Interviewer: The target is the bAvd-like domain-containing protein from Cloacibacillus porcorum: MVGKKSELTIITKAKELTDYIFVATESSPKKYRYTFTARLQNKSLEVVETLYAANDVYIGGGESSKRYERRLDLQHKALTDLKVIDYLSFVASERGCLLKRQYEHLSELISDCSNLLGAWINSDKKRFASRT

The starting antibody Fv, numbered sequentially along each chain, is: VH: EVQLVESGGGLVQPGGSLRLSCAASGFILNTYYIHWVRQAPGKGLEWVARIRARSGTTNYADSVKGRFTISADTSKNTAYLQMNSLRAEDTAVYYCARDDEDHYYRVIEYWGQGTLVTVSS VL: DIQMTQSPSSLSASVGDRVTITCRASQDISSQLAWYQQKPGKAPKLLIYSDDTLQSGVPSRFSGSGSGTDFTLTISSLQPEDFATYYCQQSYNRPLTFGQGTKVEIK

The predicted pose of the binder on its target:
Amino acid sequence: MVGKKSELTIITKAKELTDYIFVATESSPKKYRYTFTARLQNKSLEVVETLYAANDVYIGGGESSKRYERRLDLQHKALTDLKVIDYLSFVASERGCLLKRQYEHLSELISDCSNLLGAWINSDKKRFASRT
Amino acid sequence: EVQLVESGGGLVQPGGSLRLSCAASGFILNTYYIHWVRQAPGKGLEWVARIRARSGTTNYADSVKGRFTISADTSKNTAYLQMNSLRAEDTAVYYCARDDEDHYYRVIEYWGQGTLVTVSS
Amino acid sequence: DIQMTQSPSSLSASVGDRVTITCRASQDISSQLAWYQQKPGKAPKLLIYSDDTLQSGVPSRFSGSGSGTDFTLTISSLQPEDFATYYCQQSYNRPLTFGQGTKVEIK
């Protein structure tokens, strides 16, 4: 029988964002295929990849200052990529690559990701601070 | 200086309509969530609705869904709450408020001074 | 909807007292709790966000603690200006919800 693995809520949400971006861009005009569409799809996948990489950096246990800094850098890179996805989605909607309703939904998903990622960063800060 | 100024409150009969305004200054509202939060006399705070003007993204409390509509006019840097089918339980001070820009903390950081809506016969 | 339950609903205290207010969420809210202070006739004021992070300009006698579903606001030495009503609020999921409030009164 399948054993359950707990996945961080931020990673699950980032996969939901990625899934929606692929659905939303399916019907985008061909002229945007190698610009807005490709950039949105690639950036959303990069967010998931970066979150996995951050999660793989162990910061529990002994002296972990360098590992904490590395993990924090990865988390902040993901935050930056979320801001870029928001801007690209906005311009894509203004140019007719995405519908206004699609950007409305993307904005909500991006906001949820940013909030959960902020909570993760804060939780890590508390964990690291308690060791000193 | 960040400021939010509510207007449009007043006395209205049950079933009536009223539109509240929230004029923002000291920032451009486009990428922030603007919230409406209400407080009935002698009662606690109740979140009502929010909007992000650039995307048009909105969310509503169940108690007002279908009756209230939040909107924004970016050219006037102003958010609105259109309240229809008003009921006595909608009587409250209505606050307009802003959270952080990138929704990182989801913190309602700035509040207006409120405008009173009274729904009675 | 995530329900936020504050305790107590009111308390009386003297200047200099240590005051503790609790807030319980009906589910884990992932470090997304805020505390607000409200004085009569005024808008709420943010004190603490992300469970325990002090807002700029808020005196250090205020502190937040807790995680998951159980949270605490502490005023280490109550001052005259601290007599007010305090609200917790979760921002983890929609709708955003507040606790019912805790009124702190002069003994």

Designer: Every structure and outcome here is a computed prediction, with no experimental check.

Interviewer: What do heavy Arg52→Asn in CDR-H2 and Tyr105→Trp in CDR-H3 do?

Designer: They are predicted to weaken binding greatly, so the start remains the working design. Heavy Arg52 forms a salt bridge with target Asp86 and hydrogen bonds with target Tyr103 and Ser107, while heavy Tyr105 only grazes the target. The variant cannot be placed reliably, leaving the cause open.

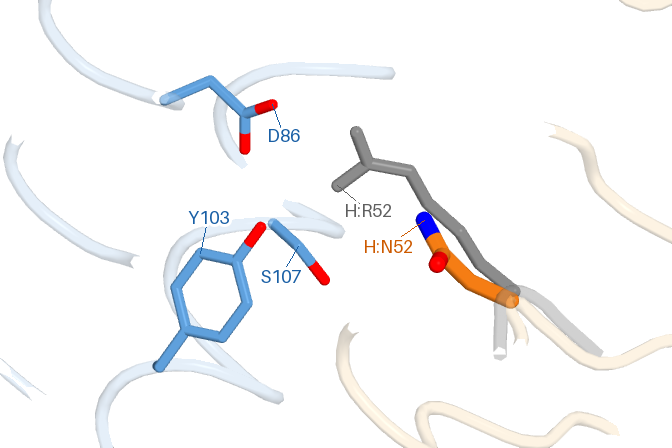
Heavy Arg52→Asn, with the old side chain gray, the new one orange, and target Asp86, Tyr103 and Ser107 blue. Dashes in these pictures mark polar contacts in a single prediction; the discussion ignores those that don't recur across predictions.

Interviewer: And heavy Tyr33→Trp with light Ser30→Leu, in each chain's first CDR?

Designer: This pair is predicted to strengthen binding and enters the working design. Both old residues hardly reach the target. Heavy Trp33 now rests against target Ser111 and hydrogen-bonds to it, and light Leu30 meets target Ala119 and Ser123. The larger side chains probably fill spare room, though neither is tested alone.

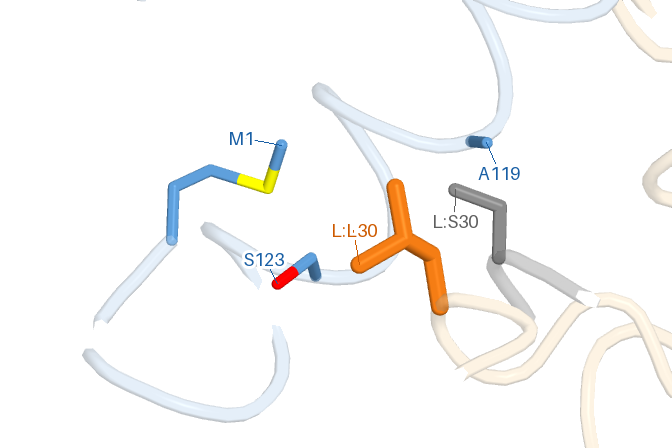
Light Ser30→Leu, with target Met1, Ala119 and Ser123.

Interviewer: What about heavy Arg50→Pro and Arg54→Asp in CDR-H2, with light Arg94→Ser in CDR-L3?

Designer: Predicted binding weakens sharply, and the mutations are dropped. All three arginines pair with target carboxylates: heavy Arg50 with Asp112, heavy Arg54 with Asp86, and light Arg94 with Glu108 and Asp112. No dependable structure emerges, but removing positive charge plausibly suits this acidic surface poorly.

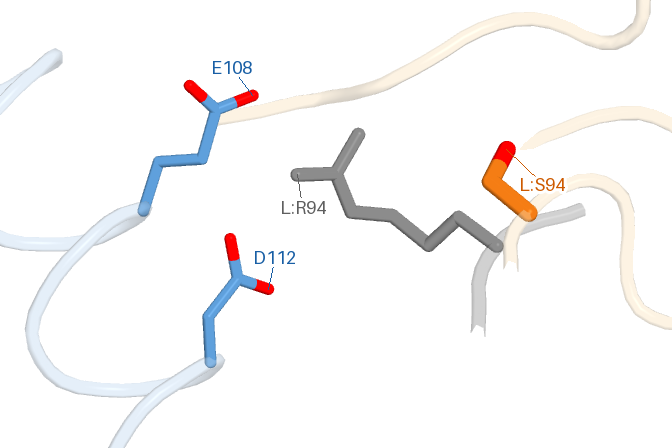
Light Arg94→Ser, with the variant overlaid on the earlier pose beside target Glu108 and Asp112.

Interviewer: How do heavy Arg52→Val, Gly56→Lys and Tyr105→Gln fare?

Designer: They are predicted to weaken binding severely and are discarded. Valine cannot reproduce the arginine's polar contacts, and the other two original residues merely brush the target. With the variant's placement uncertain, the contacts cannot assign blame.

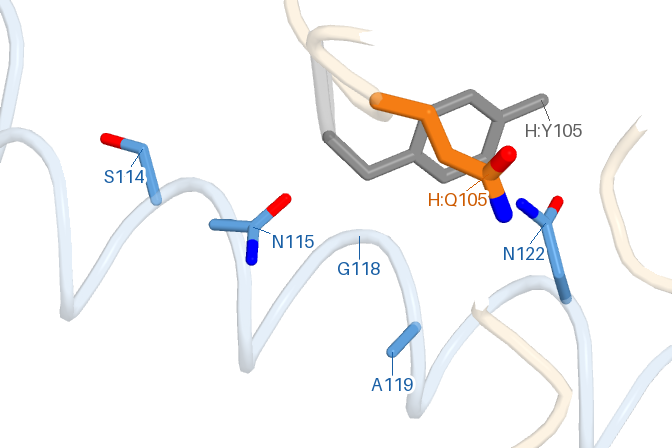
Heavy Tyr105→Gln, with target Asn115, Gly118 and Asn122.

Interviewer: What follows from heavy His103→Trp in CDR-H3 and light Gln32→Leu in CDR-L1?

Designer: Binding is predicted to strengthen, and both carry forward. Heavy His103 has no stable contact, whereas tryptophan lies against target Lys83, Ile110 and Ser114. Light Leu32 keeps the contact with target Ala119 and adds Asn115. Burying more nonpolar surface may explain the joint gain.

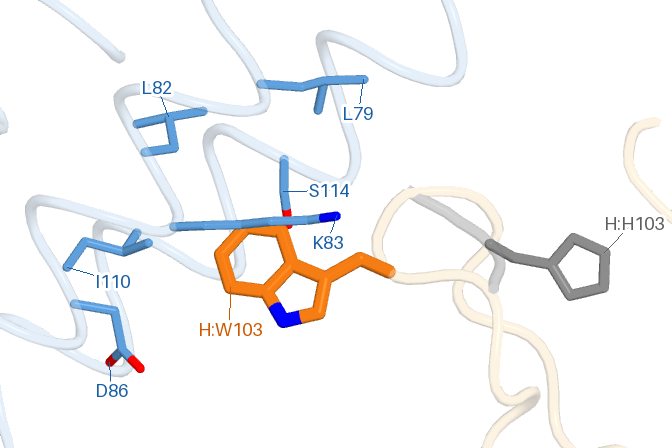
Heavy His103→Trp, with the old binder overlaid on the new pose near target Lys83, Ile110 and Ser114.

Interviewer: And heavy Thr57→Leu in CDR-H2 with Arg106→His in CDR-H3?

Designer: That step is predicted to weaken binding, so it is set aside. Leucine lacks the hydroxyl of heavy Thr57, and the hydrogen bond to the target Glu104 backbone disappears. Heavy His106 bonds to target Ser111 and Ser114, but heavy Trp33 and Asn59 lose their hydrogen bonds, perhaps outweighing that.

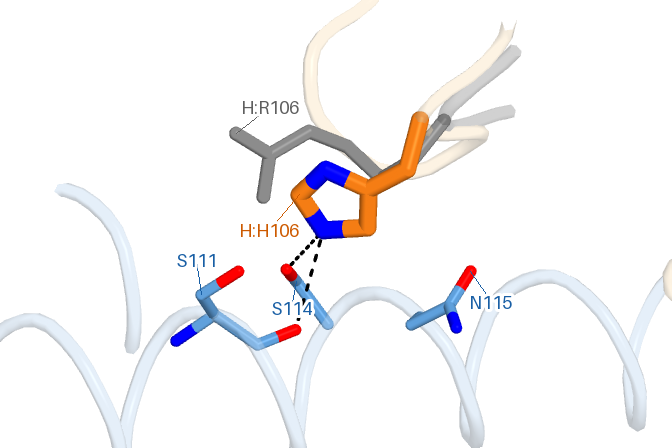
Heavy Arg106→His, with target Ser111, Ser114 and Asn115.

Interviewer: What about heavy Arg106→Lys with light Asp52→Leu in CDR-L2?

Designer: Predicted binding is essentially unchanged, and the working design stays. The lysine gives up the arginine's hydrogen bond to target Ser111, while light Leu52 sits more closely against target Lys126. Small losses and gains may cancel.

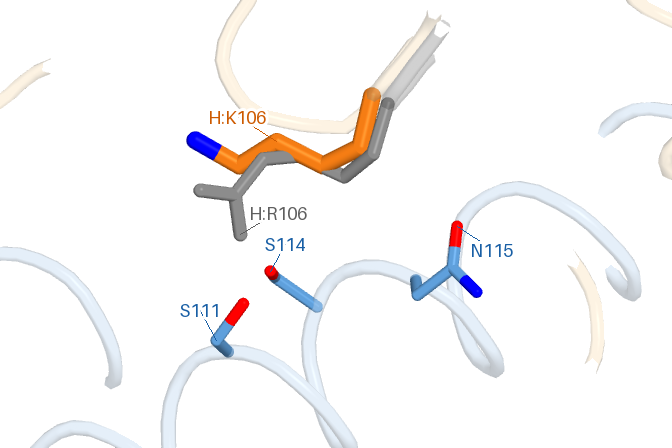
Heavy Arg106→Lys, with target Ser111, Ser114 and Asn115.

Interviewer: And at the same positions, heavy Arg106→Tyr with light Asp52→Glu?

Designer: These are predicted to weaken binding and are not kept. Heavy Tyr106 hydrogen-bonds to target Asp112 instead of Ser111, and light Glu52 leans on target Lys126. The cost may lie nearby, as heavy Trp33 loses its bond to target Ser111 and light Leu32 leaves target Asn115.

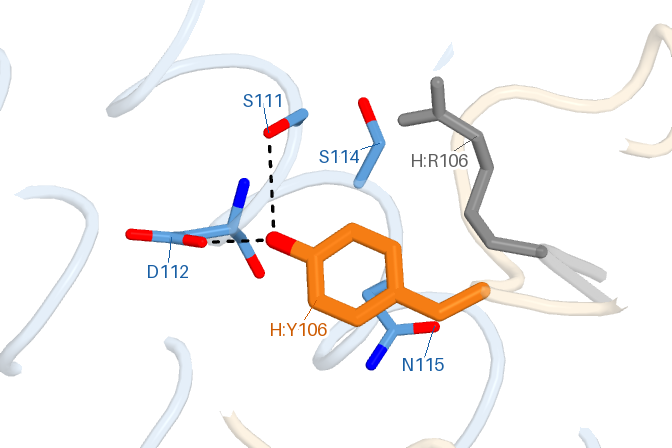
Heavy Arg106→Tyr, with target Ser111, Asp112 and Asn115.

Interviewer: How does heavy Thr57→Lys with light Arg94→His turn out?

Designer: Binding is expected to weaken, so neither stays. Heavy Lys57 trades the bond to the target Glu104 backbone for a salt bridge with target Glu108. Light His94 loses both of the arginine's salt bridges, and heavy Trp33 and Trp103 shed contacts. New charge pairs elsewhere apparently do not compensate.

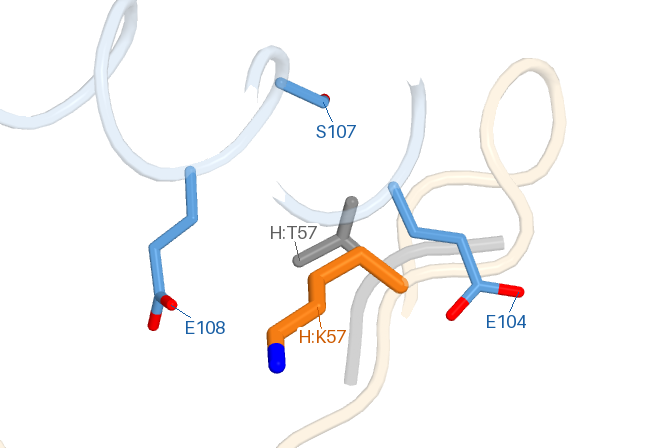
Heavy Thr57→Lys, with target Glu104, Ser107 and Glu108.

Interviewer: What of the reversions heavy Trp33→Tyr and Trp103→His, with light Leu30→Ser?

Designer: They are predicted to weaken binding, and the working design stands. The tryptophans' contacts with target Ser111, Lys83, Ile110 and Ser114 largely vanish, as does the one light Leu30 now makes with target Thr9. This supports the larger residues as a group.

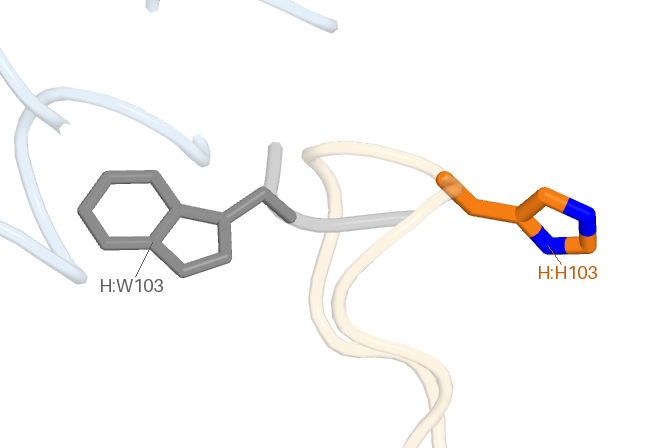
Heavy Trp103→His, with the old binder overlaid on the new pose and no target residue close enough to draw.

Interviewer: And heavy Arg54→Val and Trp103→Asp, with light Asp51→Tyr in CDR-L2?

Designer: They are predicted to weaken binding greatly and are rejected. Heavy Val54 still touches target Phe90, and light Tyr51 touches target Lys126, but the salt bridges to target Asp86 and Lys126 are gone. Heavy Asp103 replaces none of the tryptophan's packing. Each loss could contribute.

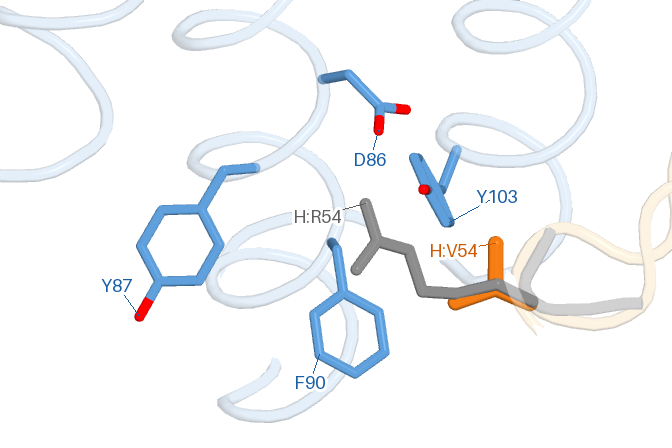
Heavy Arg54→Val, with target Asp86, Phe90 and Tyr103.

Interviewer: What happens with heavy Thr57→Pro plus light Asp51→Arg and Arg94→His?

Designer: Modelled binding weakens drastically, so nothing carries forward. Proline cannot donate a hydrogen bond to the target Glu104 backbone. Both light positions disengage, forfeiting salt bridges to target Lys126, Glu108 and Asp112. An arginine is probably a poor neighbour for that positive lysine.

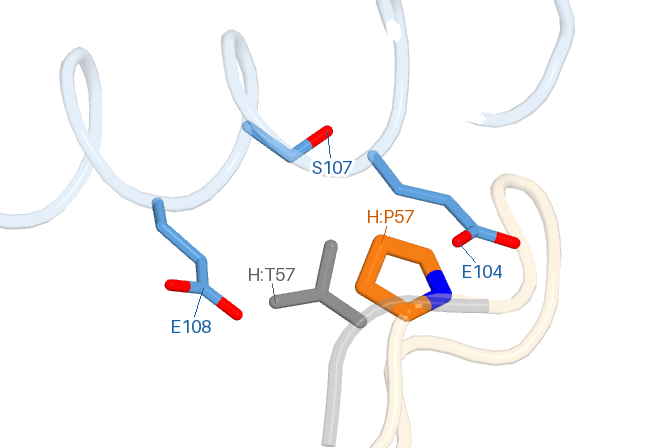
Heavy Thr57→Pro, with target Glu104, Ser107 and Glu108.

Interviewer: How about heavy Arg52→Met, Gly56→Lys and Tyr104→Gln?

Designer: Predicted binding holds about level, and the working design is retained. Heavy Met52 loses the arginine's salt bridge and hydrogen bonds, and heavy Lys56 remains peripheral. In CDR-H3, heavy Gln104 contacts target Ile121 in place of Leu79 and Gly118. Heavy Arg52 thus seems replaceable here, although the contacts do not explain why.

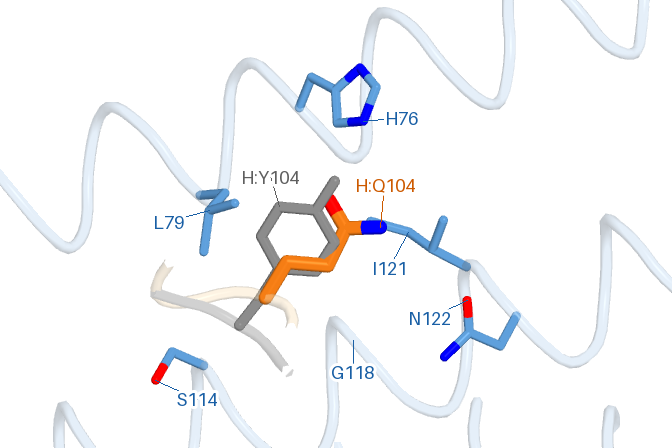
Heavy Tyr104→Gln, with target Leu79, Gly118 and Ile121.

Interviewer: And heavy Tyr104→Val, Tyr105→Asn and Glu109→Ala, all in CDR-H3?

Designer: Together they are predicted to strengthen binding, and all join the working design. Heavy Val104 adds target Leu117 to its contacts with Leu79 and Gly118, plausibly a good nonpolar fit. Heavy Asn105 hydrogen-bonds to target Asn122, which the tyrosine only skims. Heavy position 109 has no lasting contact either way, and the three effects cannot be separated.

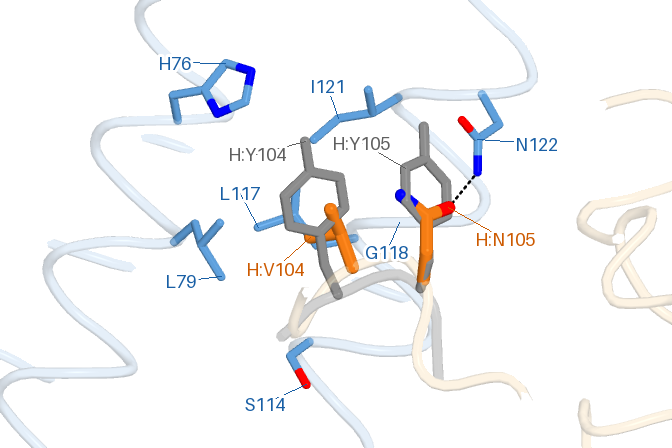
Heavy Tyr104→Val and Tyr105→Asn, with target Leu79, Leu117, Gly118 and Asn122.

Interviewer: What do heavy Arg52→Lys and Gly56→Phe do alongside light Leu30→Phe?

Designer: They are predicted to weaken binding and are left out. Heavy Lys52 keeps the bridge to target Asp86 but not the bond to Ser107, and heavy Phe56 scarcely engages. Light Phe30 gains packing against target Val2 and Ala119. However, heavy Trp33, heavy Asn105 and light Ser50 lose hydrogen bonds, which may matter more.

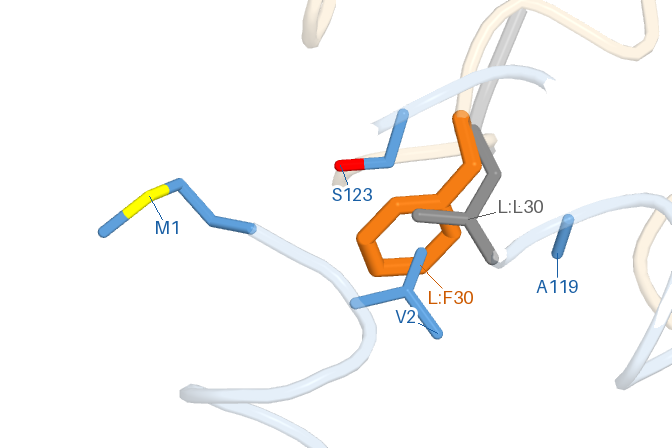
Light Leu30→Phe, with the old binder overlaid on the new pose near target Val2 and Ala119.

Interviewer: And heavy Gly56→Ala and Asn59→Glu in CDR-H2, with light Leu32→Asn?

Designer: This step is predicted to weaken binding and is not adopted. Heavy Asn59 hydrogen-bonds to target Glu108, whereas glutamate brings a negative charge beside target Glu108 and Asp112, probably causing repulsion. Light Asn32 loses the packing against target Asn115, and heavy Ala56 stays marginal.

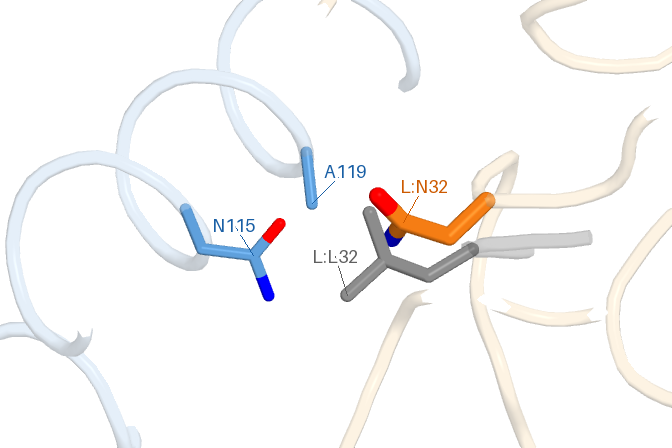
Light Leu32→Asn, with target Asn115 and Ala119.

Interviewer: Which design is best overall?

Designer: It carries heavy Tyr33→Trp, His103→Trp, Tyr104→Val, Tyr105→Asn and Glu109→Ala, with light Ser30→Leu and Gln32→Leu. These are predicted to strengthen binding greatly over the start, with a confidently modelled interface. Its sequence is: VH: EVQLVESGGGLVQPGGSLRLSCAASGFILNTYWIHWVRQAPGKGLEWVARIRARSGTTNYADSVKGRFTISADTSKNTAYLQMNSLRAEDTAVYYCARDDEDWVNRVIAYWGQGTLVTVSS VL: DIQMTQSPSSLSASVGDRVTITCRASQDILSLLAWYQQKPGKAPKLLIYSDDTLQSGVPSRFSGSGSGTDFTLTISSLQPEDFATYYCQQSYNRPLTFGQGTKVEIK

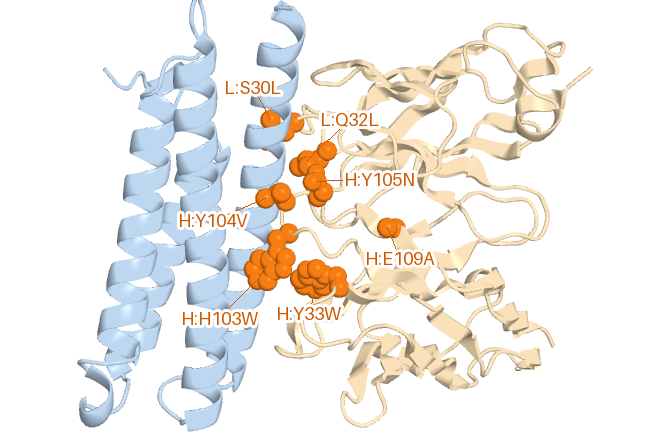
The final complex, with the target pale blue, the binder pale orange and side chains that differ from the start as orange spheres.

Interviewer: What does this target want from a binder?

Designer: The predictions favor complementary charges along its helices: heavy Arg54 facing target Asp86, light Arg94 facing target Glu108 and Asp112, and light Asp51 facing target Lys126. They also favor tryptophans at heavy 33 and 103, aliphatic side chains at heavy 104 and light 32, and small, neutral hydrogen-bonding residues at heavy 57, 59 and 105. Heavy 52 and 106 tolerate some substitutions.

They disfavor stripping those three charged anchors, shrinking the tryptophans, or placing like charges opposite the target's, as with glutamate at heavy 59 or arginine at light 51. Because every step combines mutations, each of these preferences is an inference.